This site asks a binder to cover exposed hydrophobic side chains on a helical stretch and a neighboring strand while accommodating the charged residues around them. The target was a stress-response A/B barrel domain-containing protein from Ignatzschineriaceae, and the binder was a nanobody.

Target sequence: MVKHIVLVRFKKETSQAAIRAIFEKIRALESVLPTMQSFDYGLYNGAEARYKGFDYAFYMTFNNAQERDEYLVHPEHVKVGTELRSMLDPEGSESFFAFDYDTDLL

Starting nanobody: EVQLVESGGGLVQPGRSLTLSCAASGSNSGPYIFGWYRQAPGKQRELVAAIISGATNYADSVKGRFTISRDNAKNSIYLQMNSLRPEDTALYYCARSSEYSYIFGYWGQGTQVTVSS

Structure prediction before any mutation:
Amino acid sequence: MVKHIVLVRFKKETSQAAIRAIFEKIRALESVLPTMQSFDYGLYNGAEARYKGFDYAFYMTFNNAQERDEYLVHPEHVKVGTELRSMLDPEGSESFFAFDYDTDLL
Amino acid sequence: EVQLVESGGGLVQPGRSLTLSCAASGSNSGPYIFGWYRQAPGKQRELVAAIISGATNYADSVKGRFTISRDNAKNSIYLQMNSLRPEDTALYYCARSSEYSYIFGYWGQGTQVTVSS
């Protein structure tokens, strides 16, 4: 099973309503990508300030890497990802971090 | 520092084929998404095709006619366009995802495709 974890840092003035709206657009991808499972998102809630400036995360699972790759290249995902990118702190790579792992490989 | 250079555009008649090429330079050896976008006059830029590893996807308007492929040895991405139609007329852009995201962050200058009788 592949776990797809994304950490983001939004522009400082981004409203909570706008943040919820973009994450719900990502959730809505389940309607066209049935291989996308277990979608969640939330605000950082750690006991320590070790979050490297990322304020939100989202998470989903796929049965395998092929399904994750099909998600990544899907036109609707690419549209939503472009919108998400426009909302992030313009520091580029430090405002978006993707970490994927396969539970079957260890 | 990543540069993308498209080539292969031109004037073709409807029903003919054309192959676009995108030469990528810089560091391209990661799990990056590559894509082809197009923009017709007065229209929004649209994703035509995308590829990562062995997975591909296409806009509905080009499915069955266009094929994206990648040659890792040549650092090149291709778009084979068959059965071209006048509505395929557009400026075609190659794109790559940024280093830390699956979001497109690098763009070429574009190559023009014109389909006209």
């Amino acid at each position: 099973m592949v776990k797809h974890i994304v950490l983001v840092r939004f522009k400082k003035e981004t409203s909570q309503a706008a943040i919820r709206a973009i994450f719900e657009k990502i959730r809505a991808l389940e309607s066209v990508l049935p291989t996308m499972q277990s979608f969640d998102y939330g605000l950082y809630n750690g006991a320590e300030a070790r979050y490297k400036g990322f304020d939100y995360a989202f998470y989903m699972t796929f049965n395998n890497a092929q399904e994750r790759d099909e998600y990544l290249v899907h036109p609707e995902h690419v549209k939503v990802g472009t919108e998400l990118r426009s909302m992030l702190d313009p520091e580029g790579s430090e405002s978006f971090f993707a970490f994927d792992y396969d539970t079957d490989l260890l | 520092e990543v540069q993308l250079v498209e080539s292969g555009g031109g004037l073709v008649q409807p029903g003919r084929s054309l192959t676009l090429s995108c030469a990528a330079s810089g560091s391209n050896s990661g799990p990056y998404i590559f894509g082809w976008y197009r923009q017709a006059p007065g229209k929004q830029r649209e994703l035509v095709a995308a590829i990562i590893s062995g997975a591909t996807n296409y806009a509905d308007s080009v499915k069955g006619r266009f094929t994206i492929s990648r040659d890792n040895a040549k650092n090149s991405i291709y778009l084979q366009m068959n059965s071209l139609r006048p509505e395929d007329t557009a400026l075609y852009y190659c794109a790559r995802s940024s280093e830390y995201s699956y979001i497109f962050g690098y763009w070429g200058q574009g190559t023009q495709v014109t389909v006209s009788s």

Binding was never measured; all structures and outcomes here came from a structure prediction model. Numbering is sequential along each chain, with no antibody scheme. Every substitution was in the binder, and each trial was built on and compared with the parent sequence, the best design up to that point.

## Trial 1: positions 101 to 104

S101→V, Y102→F, I103→F and F104→L rewrote part of CDR3. On the target, S101 had touched F96; Y102 had met H4, L72 and A98; I103 had met R85 and F96; and F104 had covered V78. In summary, the set was a predicted setback. The model no longer placed the binder with confidence. The reshaped loop may have fitted poorly, but no single substitution could be blamed.

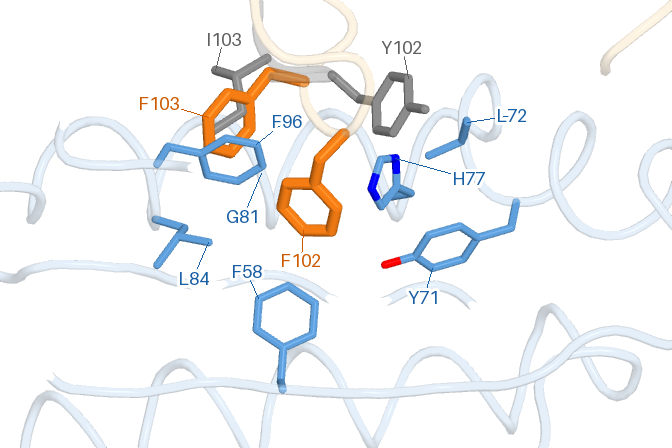
Y102→F and I103→F near target L72, H77 and F96, with old side chains gray, new ones orange and target residues blue. Each close-up shows one of several predicted models, with close polar atoms joined by dashes; the text counts only contacts that most of the models share.

## Trial 2: Y102→H

Y102→H put a smaller, more polar ring where tyrosine had rested against target H4, L72 and A98. According to the model, it likely had little effect on binding. Histidine kept only the L72 contact, suggesting that the others contributed little. The parent sequence stayed.

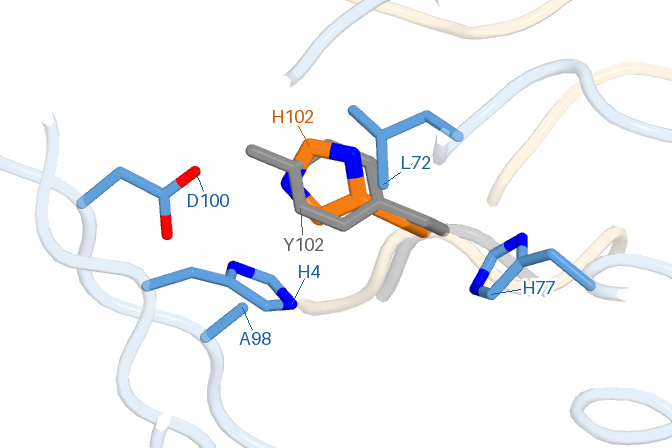
Y102→H with target H4, L72 and A98.

## Trial 3: Y102→E

Y102→E replaced the same ring, beside target H4, L72 and A98, with an acid. Carrying it, the binder was expected to attach about as firmly as before. Glutamate hydrogen-bonded to target H4 and H77 and lay against L72, H77 and F96. Histidines can donate hydrogen bonds to a carboxylate, but the cost of stripping water from the charge may have cancelled the benefit.

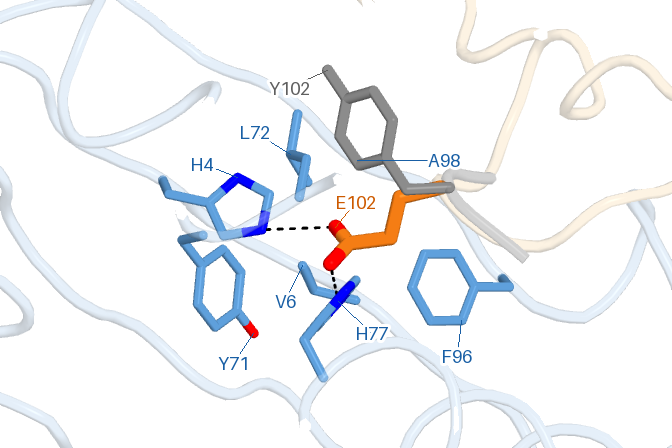
Y102→E among target H4, L72, H77 and F96.

## Trial 4: Y102→F

Y102→F removed only the hydroxyl from the ring touching target H4, L72 and A98. The computed verdict was a neutral change. Phenylalanine kept L72 and A98 but lost H4. Position 102 appeared tolerant, with target L72 the contact common to each version, and tyrosine was retained.

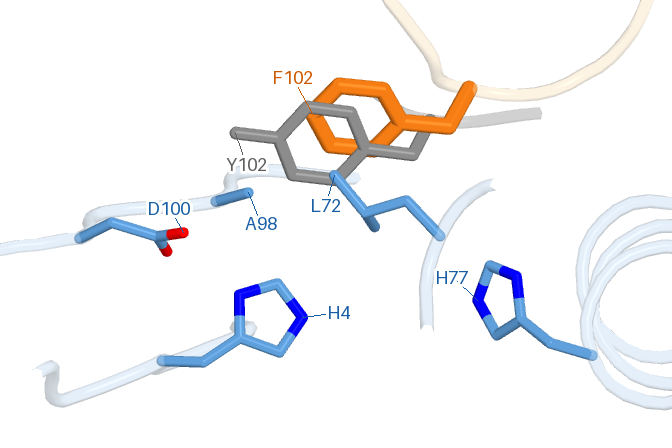
Y102→F beside target H4, L72 and A98.

## Trial 5: positions 50, 53, 57 and 104

This trial combined A50→L, S53→R, N57→K and F104→W. A50 had sat against target V73, S53 had grazed target D69, N57 had spanned target V73, H74 and P75, and F104 had covered target V78. The model indicated that the set likely diminished binding. No reliable binding geometry emerged. Every replacement was larger, so crowding against the helical face was a plausible cause.

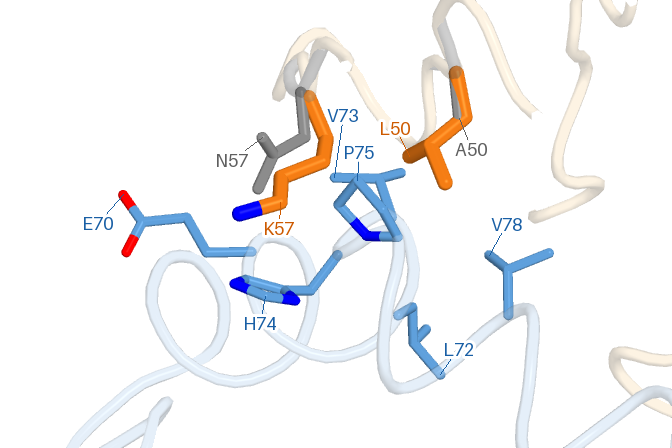
N57→K and A50→L, overlaid on the earlier design's pose, near target V73, H74 and P75.

## Trial 6: positions 51, 52, 57 and 58

I51→V, I52→D, N57→S and Y58→V all fell in CDR2. I52 had contacted target D69 and V73, and N57 target V73 through P75, while I51 and Y58 had only brushed target V73 and P75, respectively. With these substitutions, the binder was predicted to attach less firmly. Its placement became uncertain. Trading a hydrophobic contact for an acid beside target D69 was a reasonable suspect, though it was never tested alone.

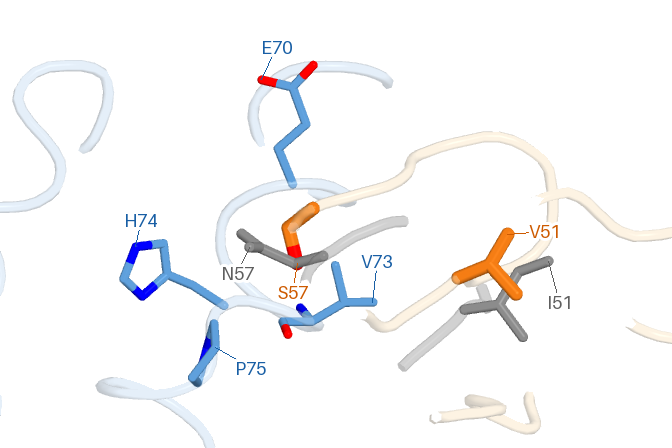
N57→S and I51→V with target V73, H74 and P75.

## Trial 7: positions 59, 101, 102 and 104

A59→L accompanied S101→I, Y102→H and F104→Y. A59 had scarcely reached target P75, whereas the CDR3 residues had together touched target F96, H4, L72, A98 and V78. The prediction amounted to a setback, and the starting nanobody remained the parent sequence. The complex was too uncertain for contacts to be read. Since Y102→H alone had been neutral, the other substitutions or their combination were probably responsible.

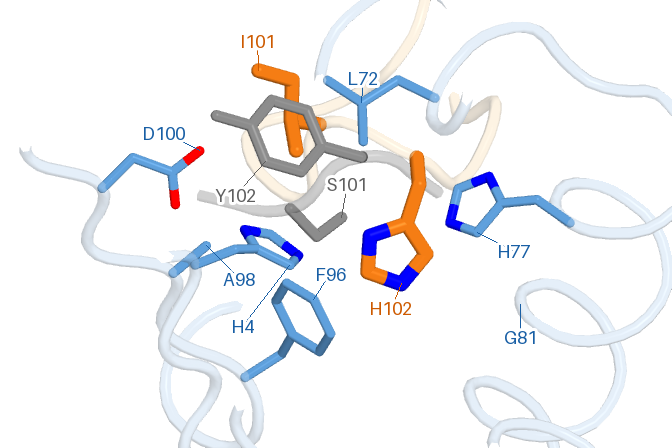
Y102→H and S101→I near target H4, L72 and F96.

## Trial 8: I33→L

I33→L moved the branch point of a CDR1 side chain that had leaned on target L72. By the model's account, it likely enhanced binding greatly, and the variant became the parent sequence. L33 touched target V73 instead, and binder Y100 gained contact with target F97. A small change in shape may have let the nanobody settle differently, bringing CDR3 against the strand.

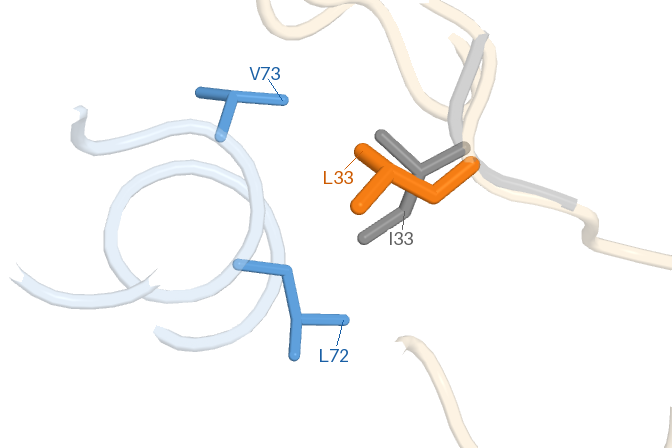
I33→L beside target L72 and V73.

## Trial 9: S98→G

S98→G removed a CDR3 side chain that had no consistent partner on the target. The resulting binder was predicted to hold on with roughly equal firmness and was not kept. Glycine found no partner either, and any added loop flexibility seemed to matter little.

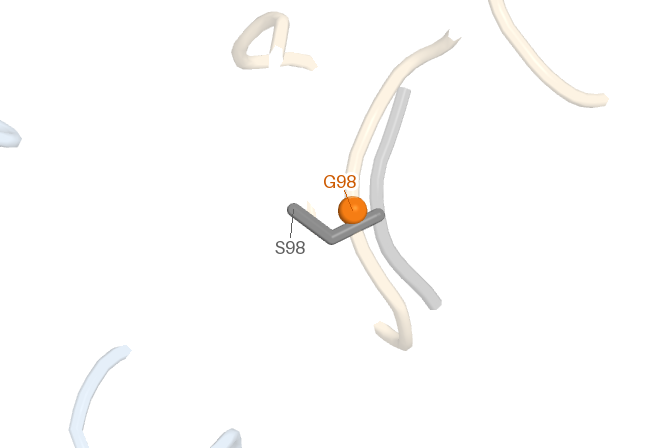
S98→G, with no target residue close enough to be drawn.

## Trial 10: G105→D

G105→D added an acid where glycine had only skimmed target R85. The modelled result was a neutral change, so the parent sequence stood. D105 did form a salt bridge with R85. Such pairs often yield little at a protein surface because water already solvates both charges well, which may have applied here.

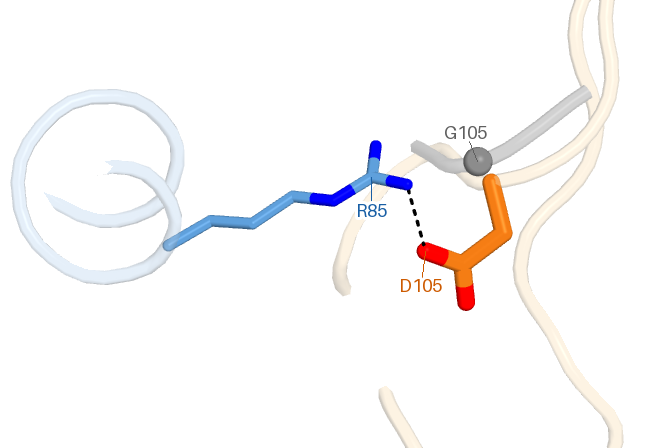
G105→D next to target R85.

## Trial 11: positions 50, 55, 100 and 101

A50→I, A55→R, Y100→L and S101→Q came together. A50 had touched target V73, A55 target D69 and E70, and S101 target F96. Y100 had lain against target F97, with a backbone-to-backbone hydrogen bond to target A98. Judging by the model, the set likely diminished binding severely. No dependable pose remained. Arginine might have complemented the nearby acids, but extra bulk at small positions, or loss of the ring at 100, may have mattered more.

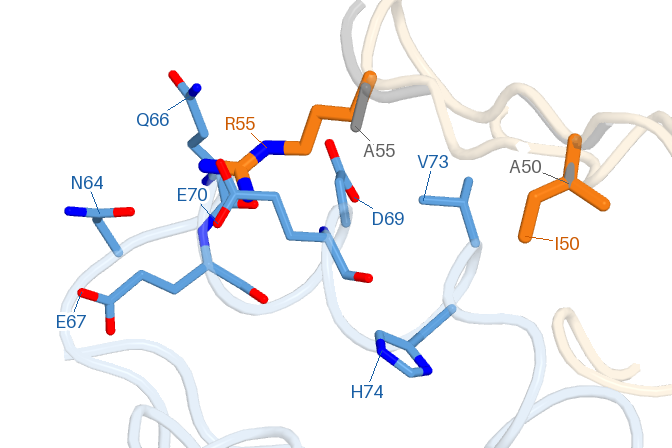
A55→R and A50→I, overlaid on the earlier design's pose, near target D69, E70 and V73.

## Trial 12: Y58→A and I103→L

Y58→A removed a ring that had hardly touched target P75, and I103→L reshaped a side chain lying against target G81, R85 and F96. Carrying both, the binder was expected to attach more firmly, and it became the parent sequence. L103 kept the same partners and A58 stayed marginal. Elsewhere, framework L47 gained contact with target P75, and Y102 hydrogen-bonded to target D100. This suggested a subtle reseating, which either substitution could have caused.

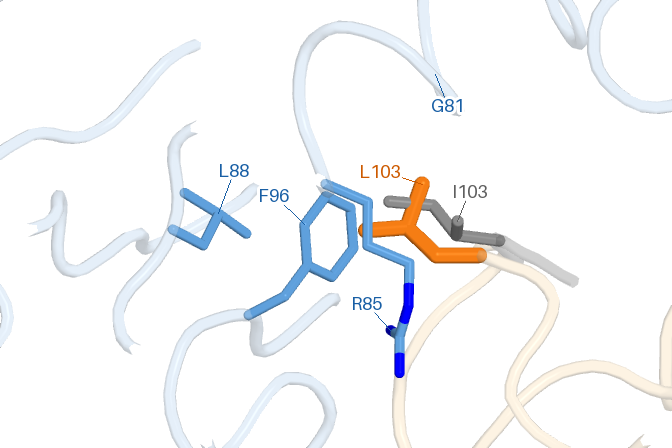
I103→L among target G81, R85, L88 and F96.

## Trial 13: N57→S

N57→S shortened a polar side chain resting on target V73 and P75. In sum, the predicted change was neutral, and it was not adopted. Serine preserved those contacts and hydrogen-bonded to the V73 backbone. The new bond may merely have replaced one to water.

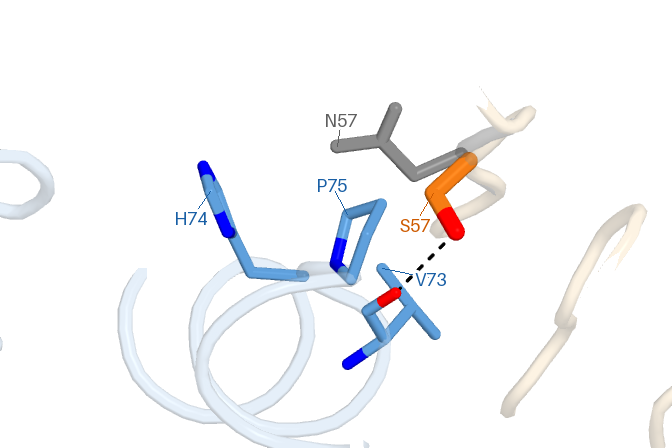
N57→S beside target V73, H74 and P75.

## Trial 14: S98→G and Y102→D

S98→G was paired with Y102→D. S98 had grazed target R85, while Y102 had contacted target H4, L72 and A98 and hydrogen-bonded to D100. The model suggested that the pair likely left binding about the same, and neither was kept. G98 had no lasting contact, and D102 hydrogen-bonded to target H4 while touching L72 and F96. As with glutamate, an acid seemed able to exchange the ring's contacts for comparable ones.

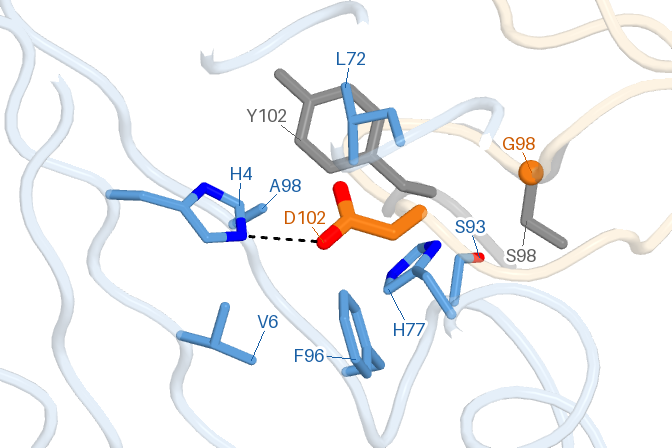
Y102→D and S98→G with target H4, L72, S93 and F96.

## Trial 15: positions 52, 57, 58 and 98

The substitutions were I52→L, N57→D, A58→D and S98→A. I52 had covered target D69, L72 and V73, and N57 target V73 and P75; A58 and S98 had just reached target P75 and R85, respectively. So altered, the binder was predicted to attach less firmly. L52 lost target V73, D57 added target H74, positions 58 and 98 stayed peripheral, and Y102 lost its hydrogen bond to target D100. Poorer packing, or added negative charge facing a helix bearing D69 and E70, could have explained the decline.

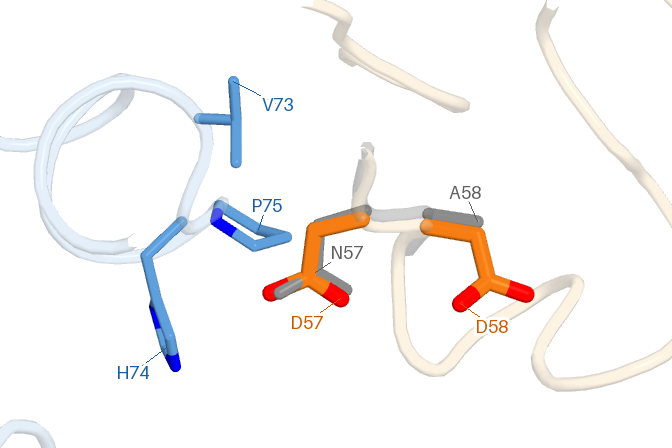
N57→D and A58→D near target V73, H74 and P75.

## Trial 16: Y100→F

Y100→F took the hydroxyl from a residue that had touched target F97 and bonded through its backbone to target A98. The outcome, as computed, was a neutral change, leaving the parent sequence in place. Phenylalanine maintained these interactions, so the hydroxyl appeared dispensable.

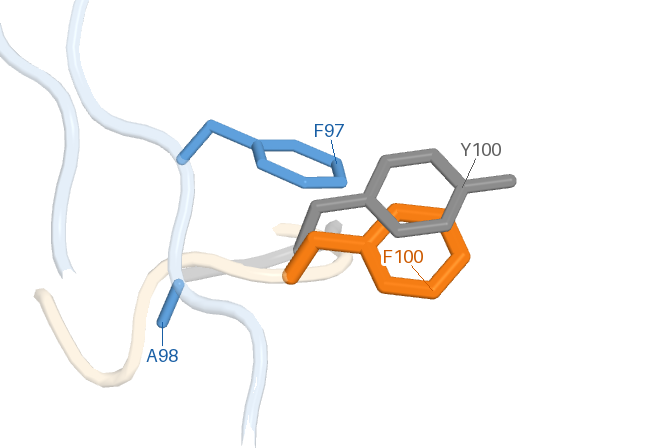
Y100→F beside target F97 and A98.

## Trial 17: positions 53, 98, 100 and 105

S53→N joined S98→G, Y100→F and G105→D. S53 had lightly touched target D69, S98 and G105 had brushed target R85, and Y100 had engaged target F97 and A98. From what the model showed, the combination likely enhanced binding, and it became the parent sequence.

N53 hydrogen-bonded to target D69, F100 kept its strand contacts, and G98 only grazed target S93. D105 formed a salt bridge with target R85 and hydrogen-bonded to the side chain and backbone of S93. Binder S101 also bonded to S93, and L103 reached target G92. This polar network may have secured CDR3, but credit could not be assigned: S53→N was never isolated, and the others had been neutral singly.

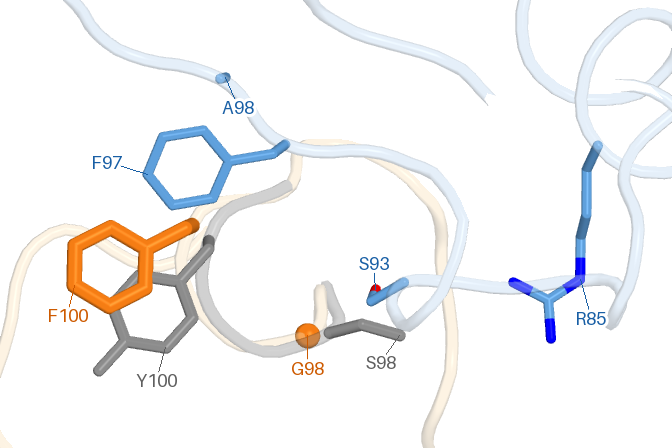
Y100→F and S98→G with target R85, S93, F97 and A98.

## Trial 18: L103→R

L103→R placed a positive charge where leucine had nestled among target G81, R85, G92 and F96. Bearing it, the binder was expected to attach far less firmly. Of those partners, arginine kept only R85, bringing like charges together. F100 lost its backbone bond to target A98 and S101 lost target S93, although Y102 gained contacts with target H4, H77 and F96. Repulsion and lost hydrophobic packing probably shifted the loop.

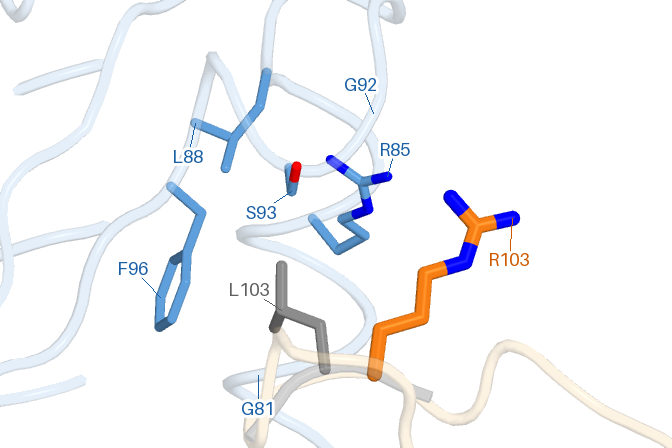
L103→R among target G81, R85, G92 and F96.

## Trial 19: positions 28, 31, 102 and 103

N28→I and P31→S, at CDR1 positions without regular target contact, accompanied Y102→E and L103→F. Y102 had engaged target H4, L72, A98 and D100, and L103 target G81, R85, G92 and F96. Overall, the model predicted a setback. The CDR1 positions stayed unengaged, E102 bonded to target H77 and touched L72 and F96, and F103 added target L84 and L88. However, F104 lost target V78, and D105 lost its bond to the target S93 backbone. With Y102→E neutral in an earlier background, the larger ring at 103 was a plausible cause, perhaps displacing its neighbors.

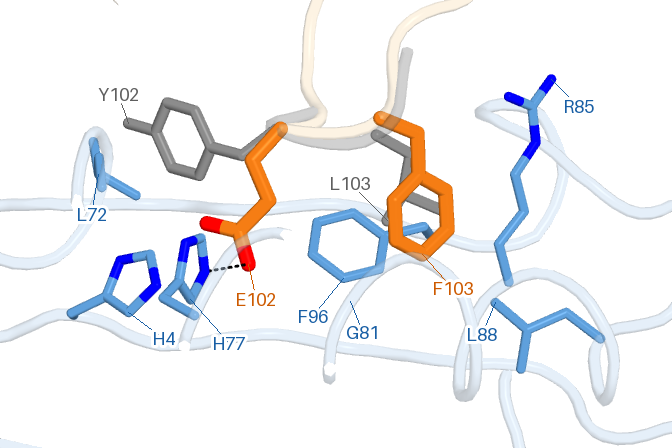
L103→F and Y102→E near target L72, H77, R85, L88 and F96.

## The resulting design

The best design came from trial 17 and was predicted to bind far better than the start. It carried I33→L, S53→N, Y58→A, S98→G, Y100→F, I103→L and G105→D.

Final sequence: EVQLVESGGGLVQPGRSLTLSCAASGSNSGPYLFGWYRQAPGKQRELVAAIINGATNAADSVKGRFTISRDNAKNSIYLQMNSLRPEDTALYYCARSGEFSYLFDYWGQGTQVTVSS

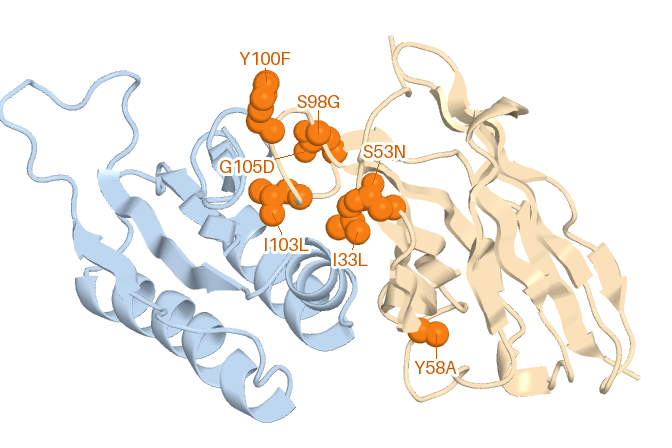
The whole final complex, with the target pale blue, the binder pale orange and side chains differing from the start as orange spheres.

The predictions favored leucine at binder position 33, the only substitution to give a large gain alone, although it was not among the final design's main contacts. The target's helical face, from D69 to V78, was covered by hydrophobic L47, I52 and F104, small A50 and A55, and neutral polar N53 and N57, with serine also tolerated at 57.

In CDR3, the favored design had an aromatic residue at 100 against target F97, its backbone bonded to target A98. Serine at 101 and aspartate at 105 engaged target S93, with the aspartate also pairing with R85, while leucine at 103 sat against target G81, R85, G92 and F96. Position 102 accepted rings or acids, all of which reached target L72.

The predictions most clearly disfavored arginine at 103, beside target R85. More tentatively, since the evidence came from combined substitutions, they argued against extra bulk at 50, 55 and 101, an acid at 52, phenylalanine at 103 and replacement of F104.